The target is a TsaA-like domain-containing protein.

Target sequence: MTDHSFEIDPIGVVRTPFERPADTPKQGVNEATEGEVVLSREYEPGLEGLTSGDSIDVLWLADDADRSTLRVRDGERGVFSTRSPHRPNPICRTTCRVRAVDGTRLAVTGVDMLDESPVVDLKAPMR

Starting minibinder sequence: GSVMVKEYELASVKDYYILKRRVFRRFRKEIDRGDLLPHITYRKIPGGDAVIVRVKVQGAAEDLEEIFRQIEELVREVRAESAQ

Predicted starting complex, target first:
Amino acid sequence: MTDHSFEIDPIGVVRTPFERPADTPKQGVNEATEGEVVLSREYEPGLEGLTSGDSIDVLWLADDADRSTLRVRDGERGVFSTRSPHRPNPICRTTCRVRAVDGTRLAVTGVDMLDESPVVDLKAPMR
Amino acid sequence: GSVMVKEYELASVKDYYILKRRVFRRFRKEIDRGDLLPHITYRKIPGGDAVIVRVKVQGAAEDLEEIFRQIEELVREVRAESAQ
């Protein structure tokens, strides 16, 4: 690394039924909504140990976010007291249920992201 | 794997979404196999509607120079359609 920094590179993308921001859920996640995480091939070994029935936190970027936003709900809340994707670094977390693991593809339920959103990490949730 | 990044000026945020959709559709098979991973974002140019689109492509087994030749073909198409 140069200058004591590093870039966070996406490891994959999500596939979801939500093609436009307006199509994404507004009032909580529907735990049955089907989707998929598709990883770059070099990260396939990182899926070892995931099986059907597991919960997984999907960390993704809201690329469409207004990154200048610090206040939301007509100025009533600071963004860090909310889960708004409009924030300086639009890192989002969606907890999904694993349905299947097949090569670089992780079939899941509980997706709420815009289709083709970049995935930056996958992590086992806290129990 | 290798990484290539290029930037392109487009006339509007609308053109950014068109380009992004076309890139993902053009390379759908490569992406689904895990051979290619685009990340396409934009920033606004002050004073108007124009944007700078940043196209980052990670490729495990792909010739990124050829991938970007195809992406630049799509950029030219979007620009030509925007001017009409």

All structures and changes in binding described here are computational predictions, not experimental observations.

The first mutant carries Tyr17Ile in the binder's first helix and is predicted to strengthen binding. Tyrosine hydrogen-bonds to target Asp64 and rests against it; isoleucine keeps only the packing. Binder His39 loses a hydrogen bond to target Asp63, but binder Tyr16 and Lys20 gain contacts with these aspartates, so the smaller residue may let the helix settle better. This mutant becomes the parent sequence, the base for further swaps.

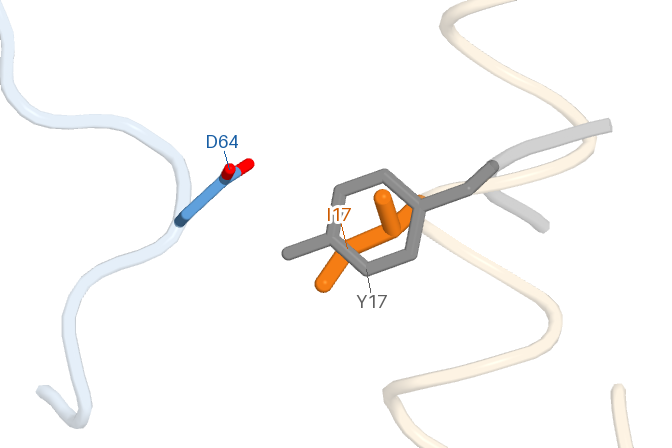
Tyr17Ile beside target Asp64, with the old side chain gray, the new one orange and the target blue. Here and below, any dashes link polar atoms that lie close in one sampled model; the text follows the consensus of the predictions, so the two can differ.

Leu37Ala, in the binder's second strand, is expected to hurt badly. Leucine lies against target Pro10, Ile11 and Gly12, whereas alanine only grazes target Ser40. A methyl group is probably too small to cover this patch.

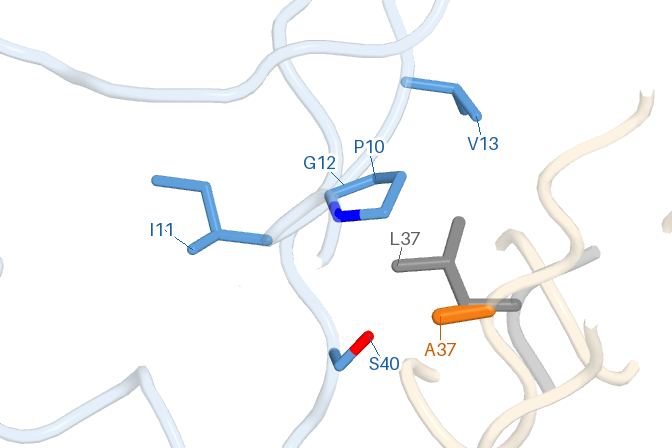
Leu37Ala with target Pro10 through Val13 and Ser40.

Farther along that strand, Lys44Tyr is predicted to weaken binding. A salt bridge to target Asp66 gives way to packing against target Ser68, apparently poor compensation for the lost charge pair.

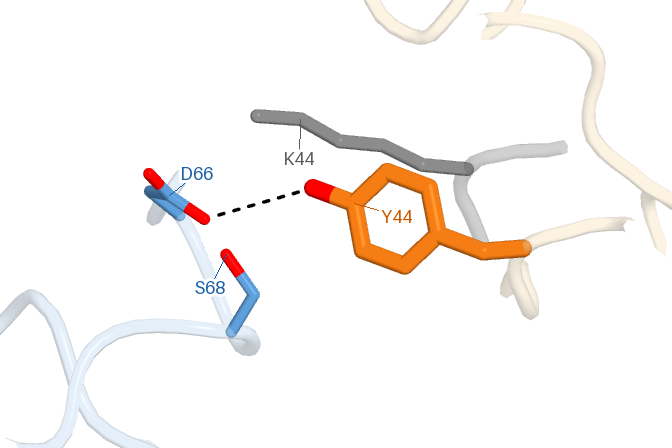
Lys44Tyr with target Asp66 and Ser68.

Arg33Ala, at the end of the binder's first helix, is predicted to be tolerated. Both residues hydrogen-bond to target Arg41 through their backbone, which needs no particular side chain. Swaps that bring no gain are not carried forward.

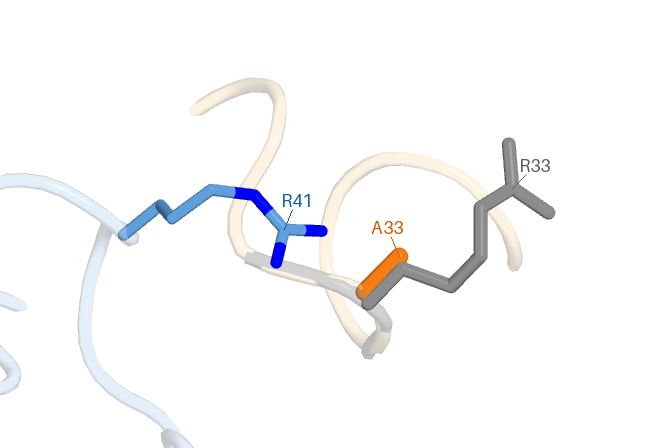
Arg33Ala beside target Arg41.

The Leu37Glu swap is predicted to be severely damaging. The binder adopts a different pose, with glutamate against target Val38 instead of the Pro10 to Gly12 stretch. The likely cause is the cost of burying a charge on a nonpolar surface.

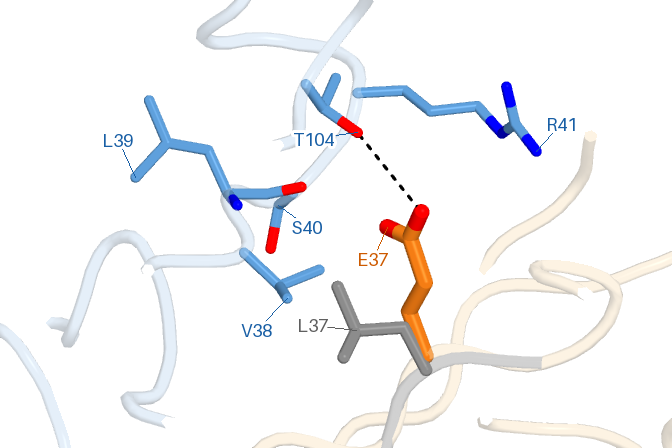
Leu37Glu near target Val38 through Arg41, with the old binder overlaid on the new pose.

With Arg33His, binding is expected to stay about the same. Histidine preserves the backbone hydrogen bond to target Arg41, just as alanine does.

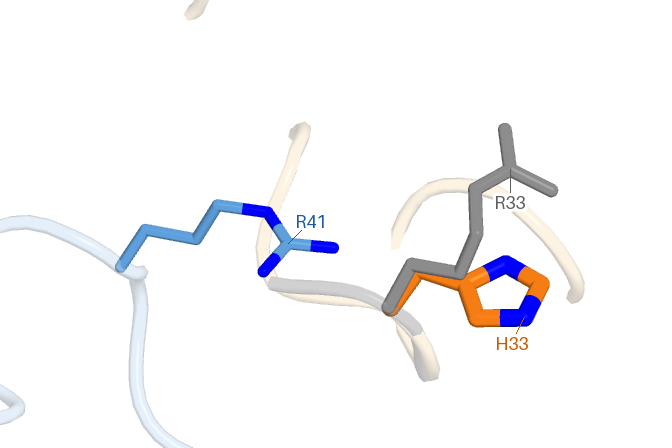
Arg33His beside target Arg41.

Tyr42Phe, in the binder's second strand, is expected to hurt. The ring still meets target Asp64, but without its hydroxyl it cannot hydrogen-bond to the backbone of target Ala65. Binder Lys20 also loses its packing against target Asp63. The hydroxyl seems to help secure the binder on this acidic loop.

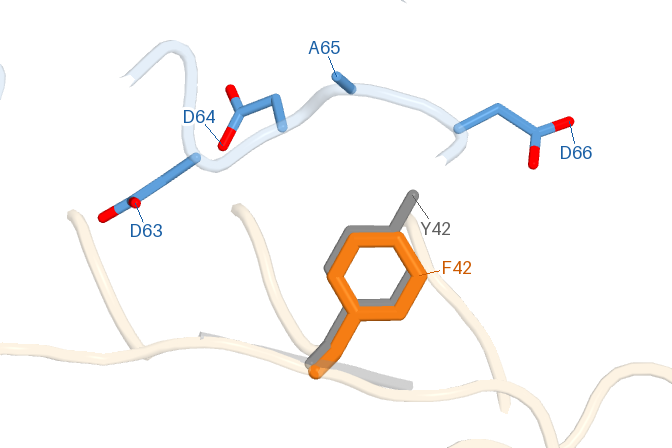
Tyr42Phe with target Asp63 through Asp66.

Gly34Gln, in the loop after the binder's first helix, is predicted to weaken binding greatly. Glycine makes a backbone-to-backbone hydrogen bond with target Arg41. Glutamine loses it and only brushes target Arg41, Thr104 and Arg105 as the pose shifts. The close approach may leave no room for a side chain, or require backbone angles that favor glycine.

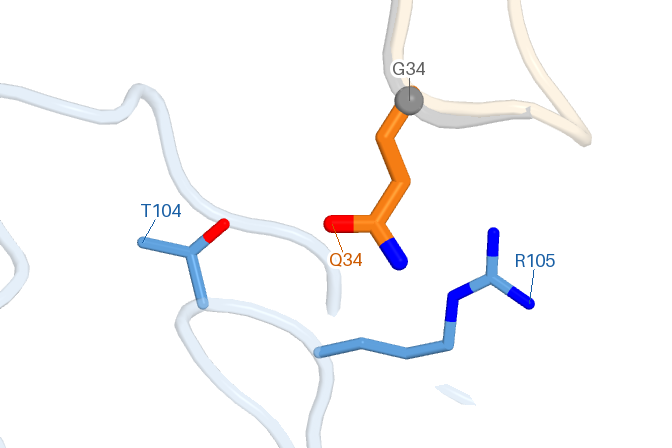
Gly34Gln near target Thr104 and Arg105, with the old binder overlaid on the new pose.

His39Phe, in the binder's second strand, is predicted to be advantageous. Phenylalanine retains histidine's contacts with target Pro10 and Pro118 and also reaches target Leu61. A nonpolar ring plausibly suits these hydrophobic neighbors better, although polar contacts elsewhere rearrange too. The swap joins Tyr17Ile in the parent sequence.

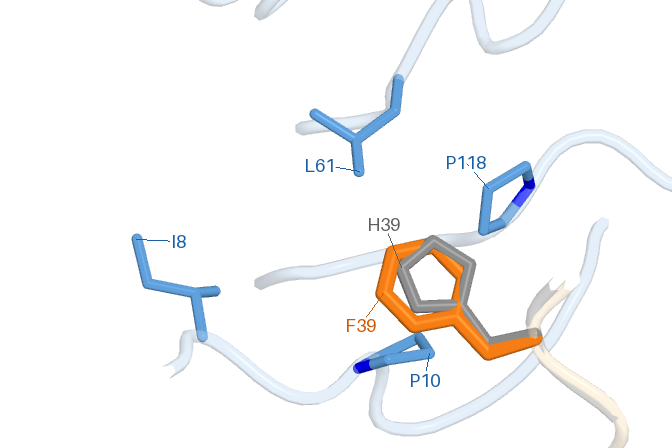
His39Phe among target Ile8, Pro10, Leu61 and Pro118.

The Gly34Ile swap is expected to hurt severely. The mutant cannot be placed reliably on the target, so its contacts are unknown. As with glutamine, a side chain here may obstruct the backbone pairing that glycine makes with target Arg41.

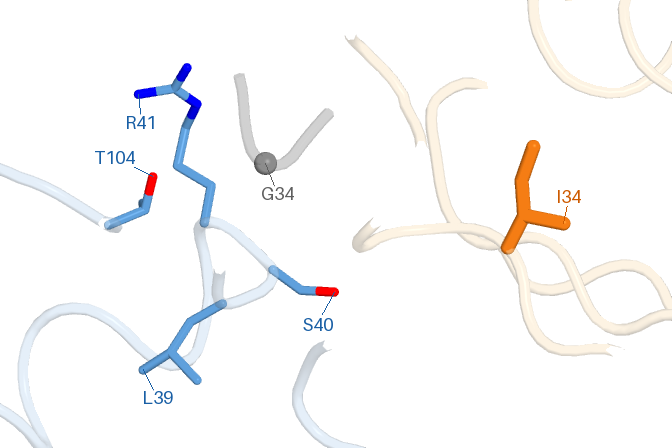
Gly34Ile overlaid on the parent's pose, near target Leu39, Ser40, Arg41 and Thr104.

Ile31Val, in the binder's first helix, is predicted to be tolerated. Isoleucine makes only glancing contact with target Val13 and Val38, and valine skims the same pair plus target Arg15. There seems to be little packing to lose by trimming this side chain.

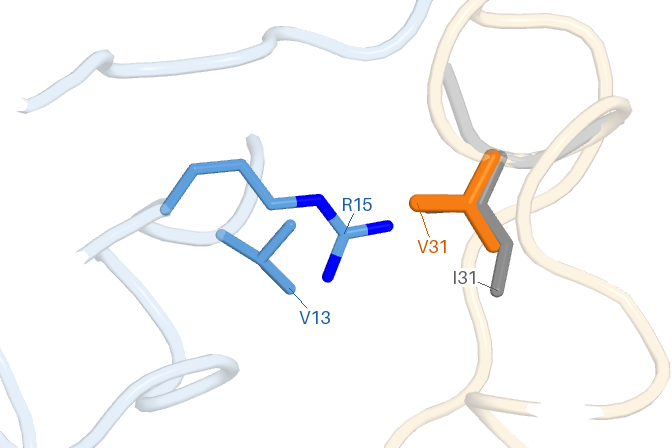
Ile31Val with target Val13 and Arg15.

Little change in binding is predicted for Arg43Gln, in the binder's second strand. Arginine has no consistent partner on the target, and glutamine scarcely reaches target Arg67, so the position appears peripheral.

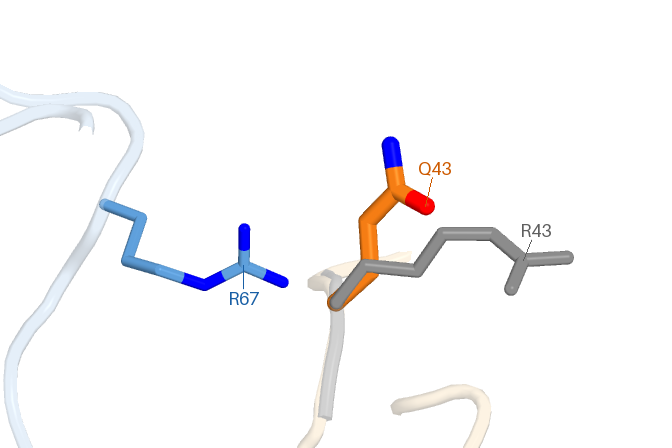
Arg43Gln near target Arg67.

Asp32Trp, in the binder's first helix, is expected neither to help nor to hurt. The salt bridge to target Arg15 disappears, but tryptophan hydrogen-bonds to target Glu36 and leans on target Arg105, to which the backbone hydrogen bond persists. The gains and losses may roughly cancel.

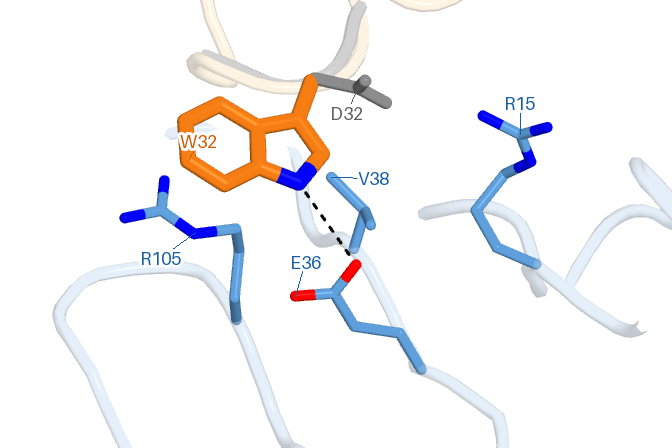
Asp32Trp with target Arg15, Glu36, Val38 and Arg105.

One position earlier, Ile31Trp is predicted to be highly damaging. Tryptophan presses against target Val13 and Arg15, where isoleucine makes little contact, but the pose shifts. Binder Arg33 loses its hydrogen bond to target Arg41, and binder Tyr16 and Lys20 each lose a contact with target Asp63. Since valine is tolerated, excess bulk is the likely problem.

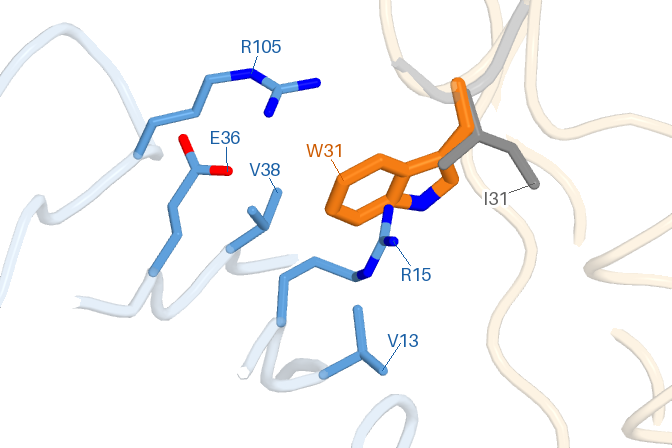
Ile31Trp near target Val13, Arg15 and Val38, with the old binder overlaid on the new pose.

The charge reversal Arg33Asp is predicted to leave binding about the same. The backbone hydrogen bond to target Arg41 survives again. With arginine, alanine, histidine and aspartate all faring alike, this position appears to work through its main chain.

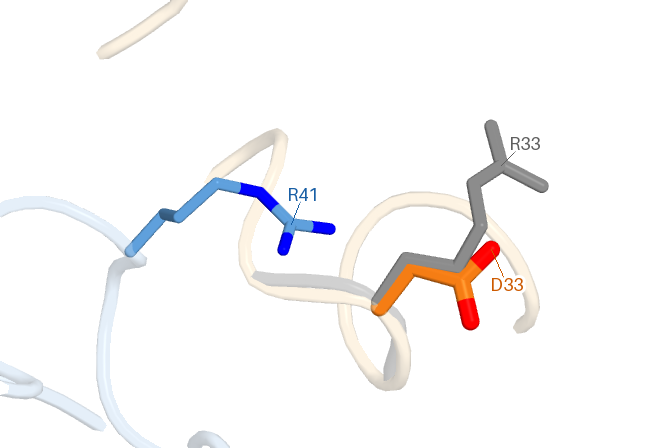
Arg33Asp beside target Arg41.

In the adjoining binder loop, Asp35Leu is predicted to be tolerated. Aspartate forms a salt bridge with target Arg41, while leucine lies against that same residue. Arginine offers both a charged tip and a hydrocarbon stem, which may explain why either partner serves.

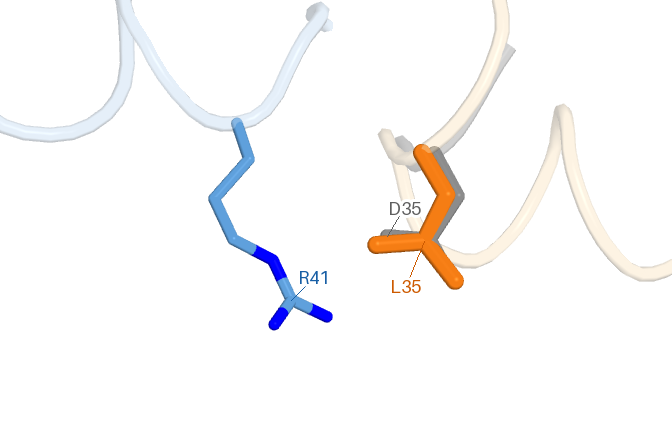
Asp35Leu beside target Arg41.

Leu37Tyr is predicted to weaken binding sharply. Tyrosine still touches target Pro10 and Gly12, and exchanges target Ile11 for Val13 and Pro118, while binder Tyr42 loses its packing on target Asp64. These contacts do not readily explain so large a loss. Taken with alanine and glutamate, the result suggests a site that needs leucine's size and shape as well as its nonpolar character.

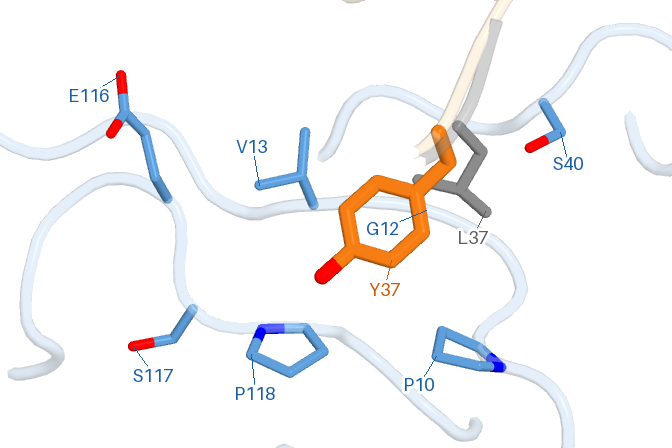
Leu37Tyr with target Pro10, Gly12, Val13 and Pro118.

Tyr16Lys, in the binder's first helix, is expected to help. Tyrosine rests on target Asp63 and hydrogen-bonds to its side chain and backbone. Lysine keeps the bond to the backbone and forms salt bridges with both target Asp63 and Asp64, while binder Ile17 and Tyr42 gain contacts with the latter. A positive charge probably complements this acidic loop better than a neutral ring. The swap is kept.

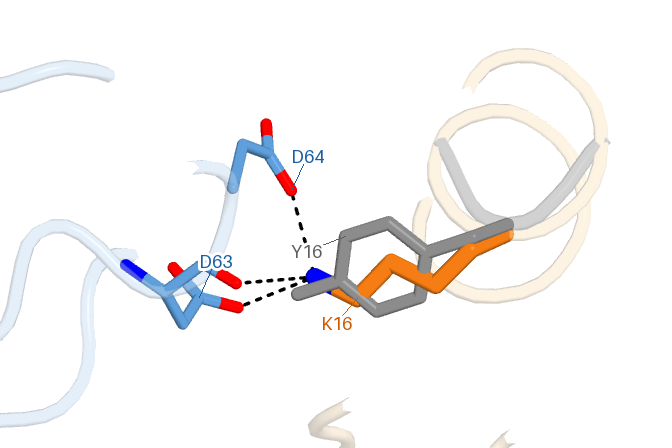
Tyr16Lys with target Asp63 and Asp64.

The best design combines Tyr16Lys, Tyr17Ile and His39Phe. Together these swaps are predicted to strengthen binding greatly over the start, and the interface is modelled with confidence.

Final sequence: GSVMVKEYELASVKDKIILKRRVFRRFRKEIDRGDLLPFITYRKIPGGDAVIVRVKVQGAAEDLEEIFRQIEELVREVRAESAQ

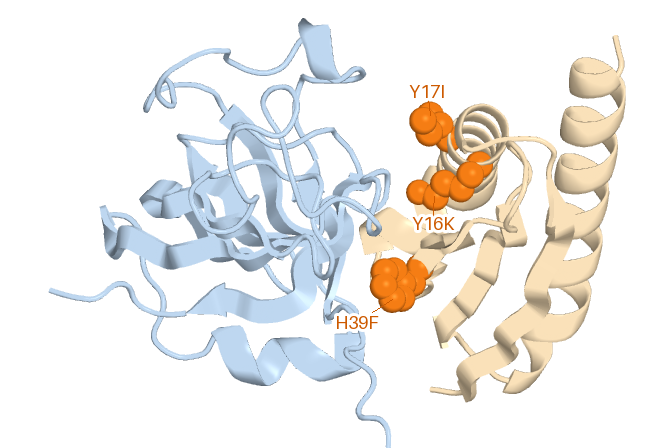
The final complex, with the target pale blue, the binder pale orange and the side chains from Tyr16Lys, Tyr17Ile and His39Phe as orange spheres.

The predictions favor a binder that covers the target's nonpolar patch with well-fitted hydrophobic side chains: leucine at binder position 37 against target Pro10 to Gly12, and phenylalanine at 39 against target Pro10, Leu61 and Pro118. Along the target's acidic loop, Asp63 to Asp66, they favor lysines at binder positions 16 and 44, isoleucine over tyrosine at 17, and tyrosine with its hydroxyl at 42. Glycine is preferred at binder position 34, where the backbone pairs with that of target Arg41.

Binder positions 32, 33, 35 and 43 accept the swaps tried, and 31 accepts either isoleucine or valine. The changes to avoid, according to the predictions, are above all a side chain at 34, a bulky ring at 31, and a tiny, charged or aromatic residue at 37, followed by loss of the hydroxyl at 42 or the positive charge at 44.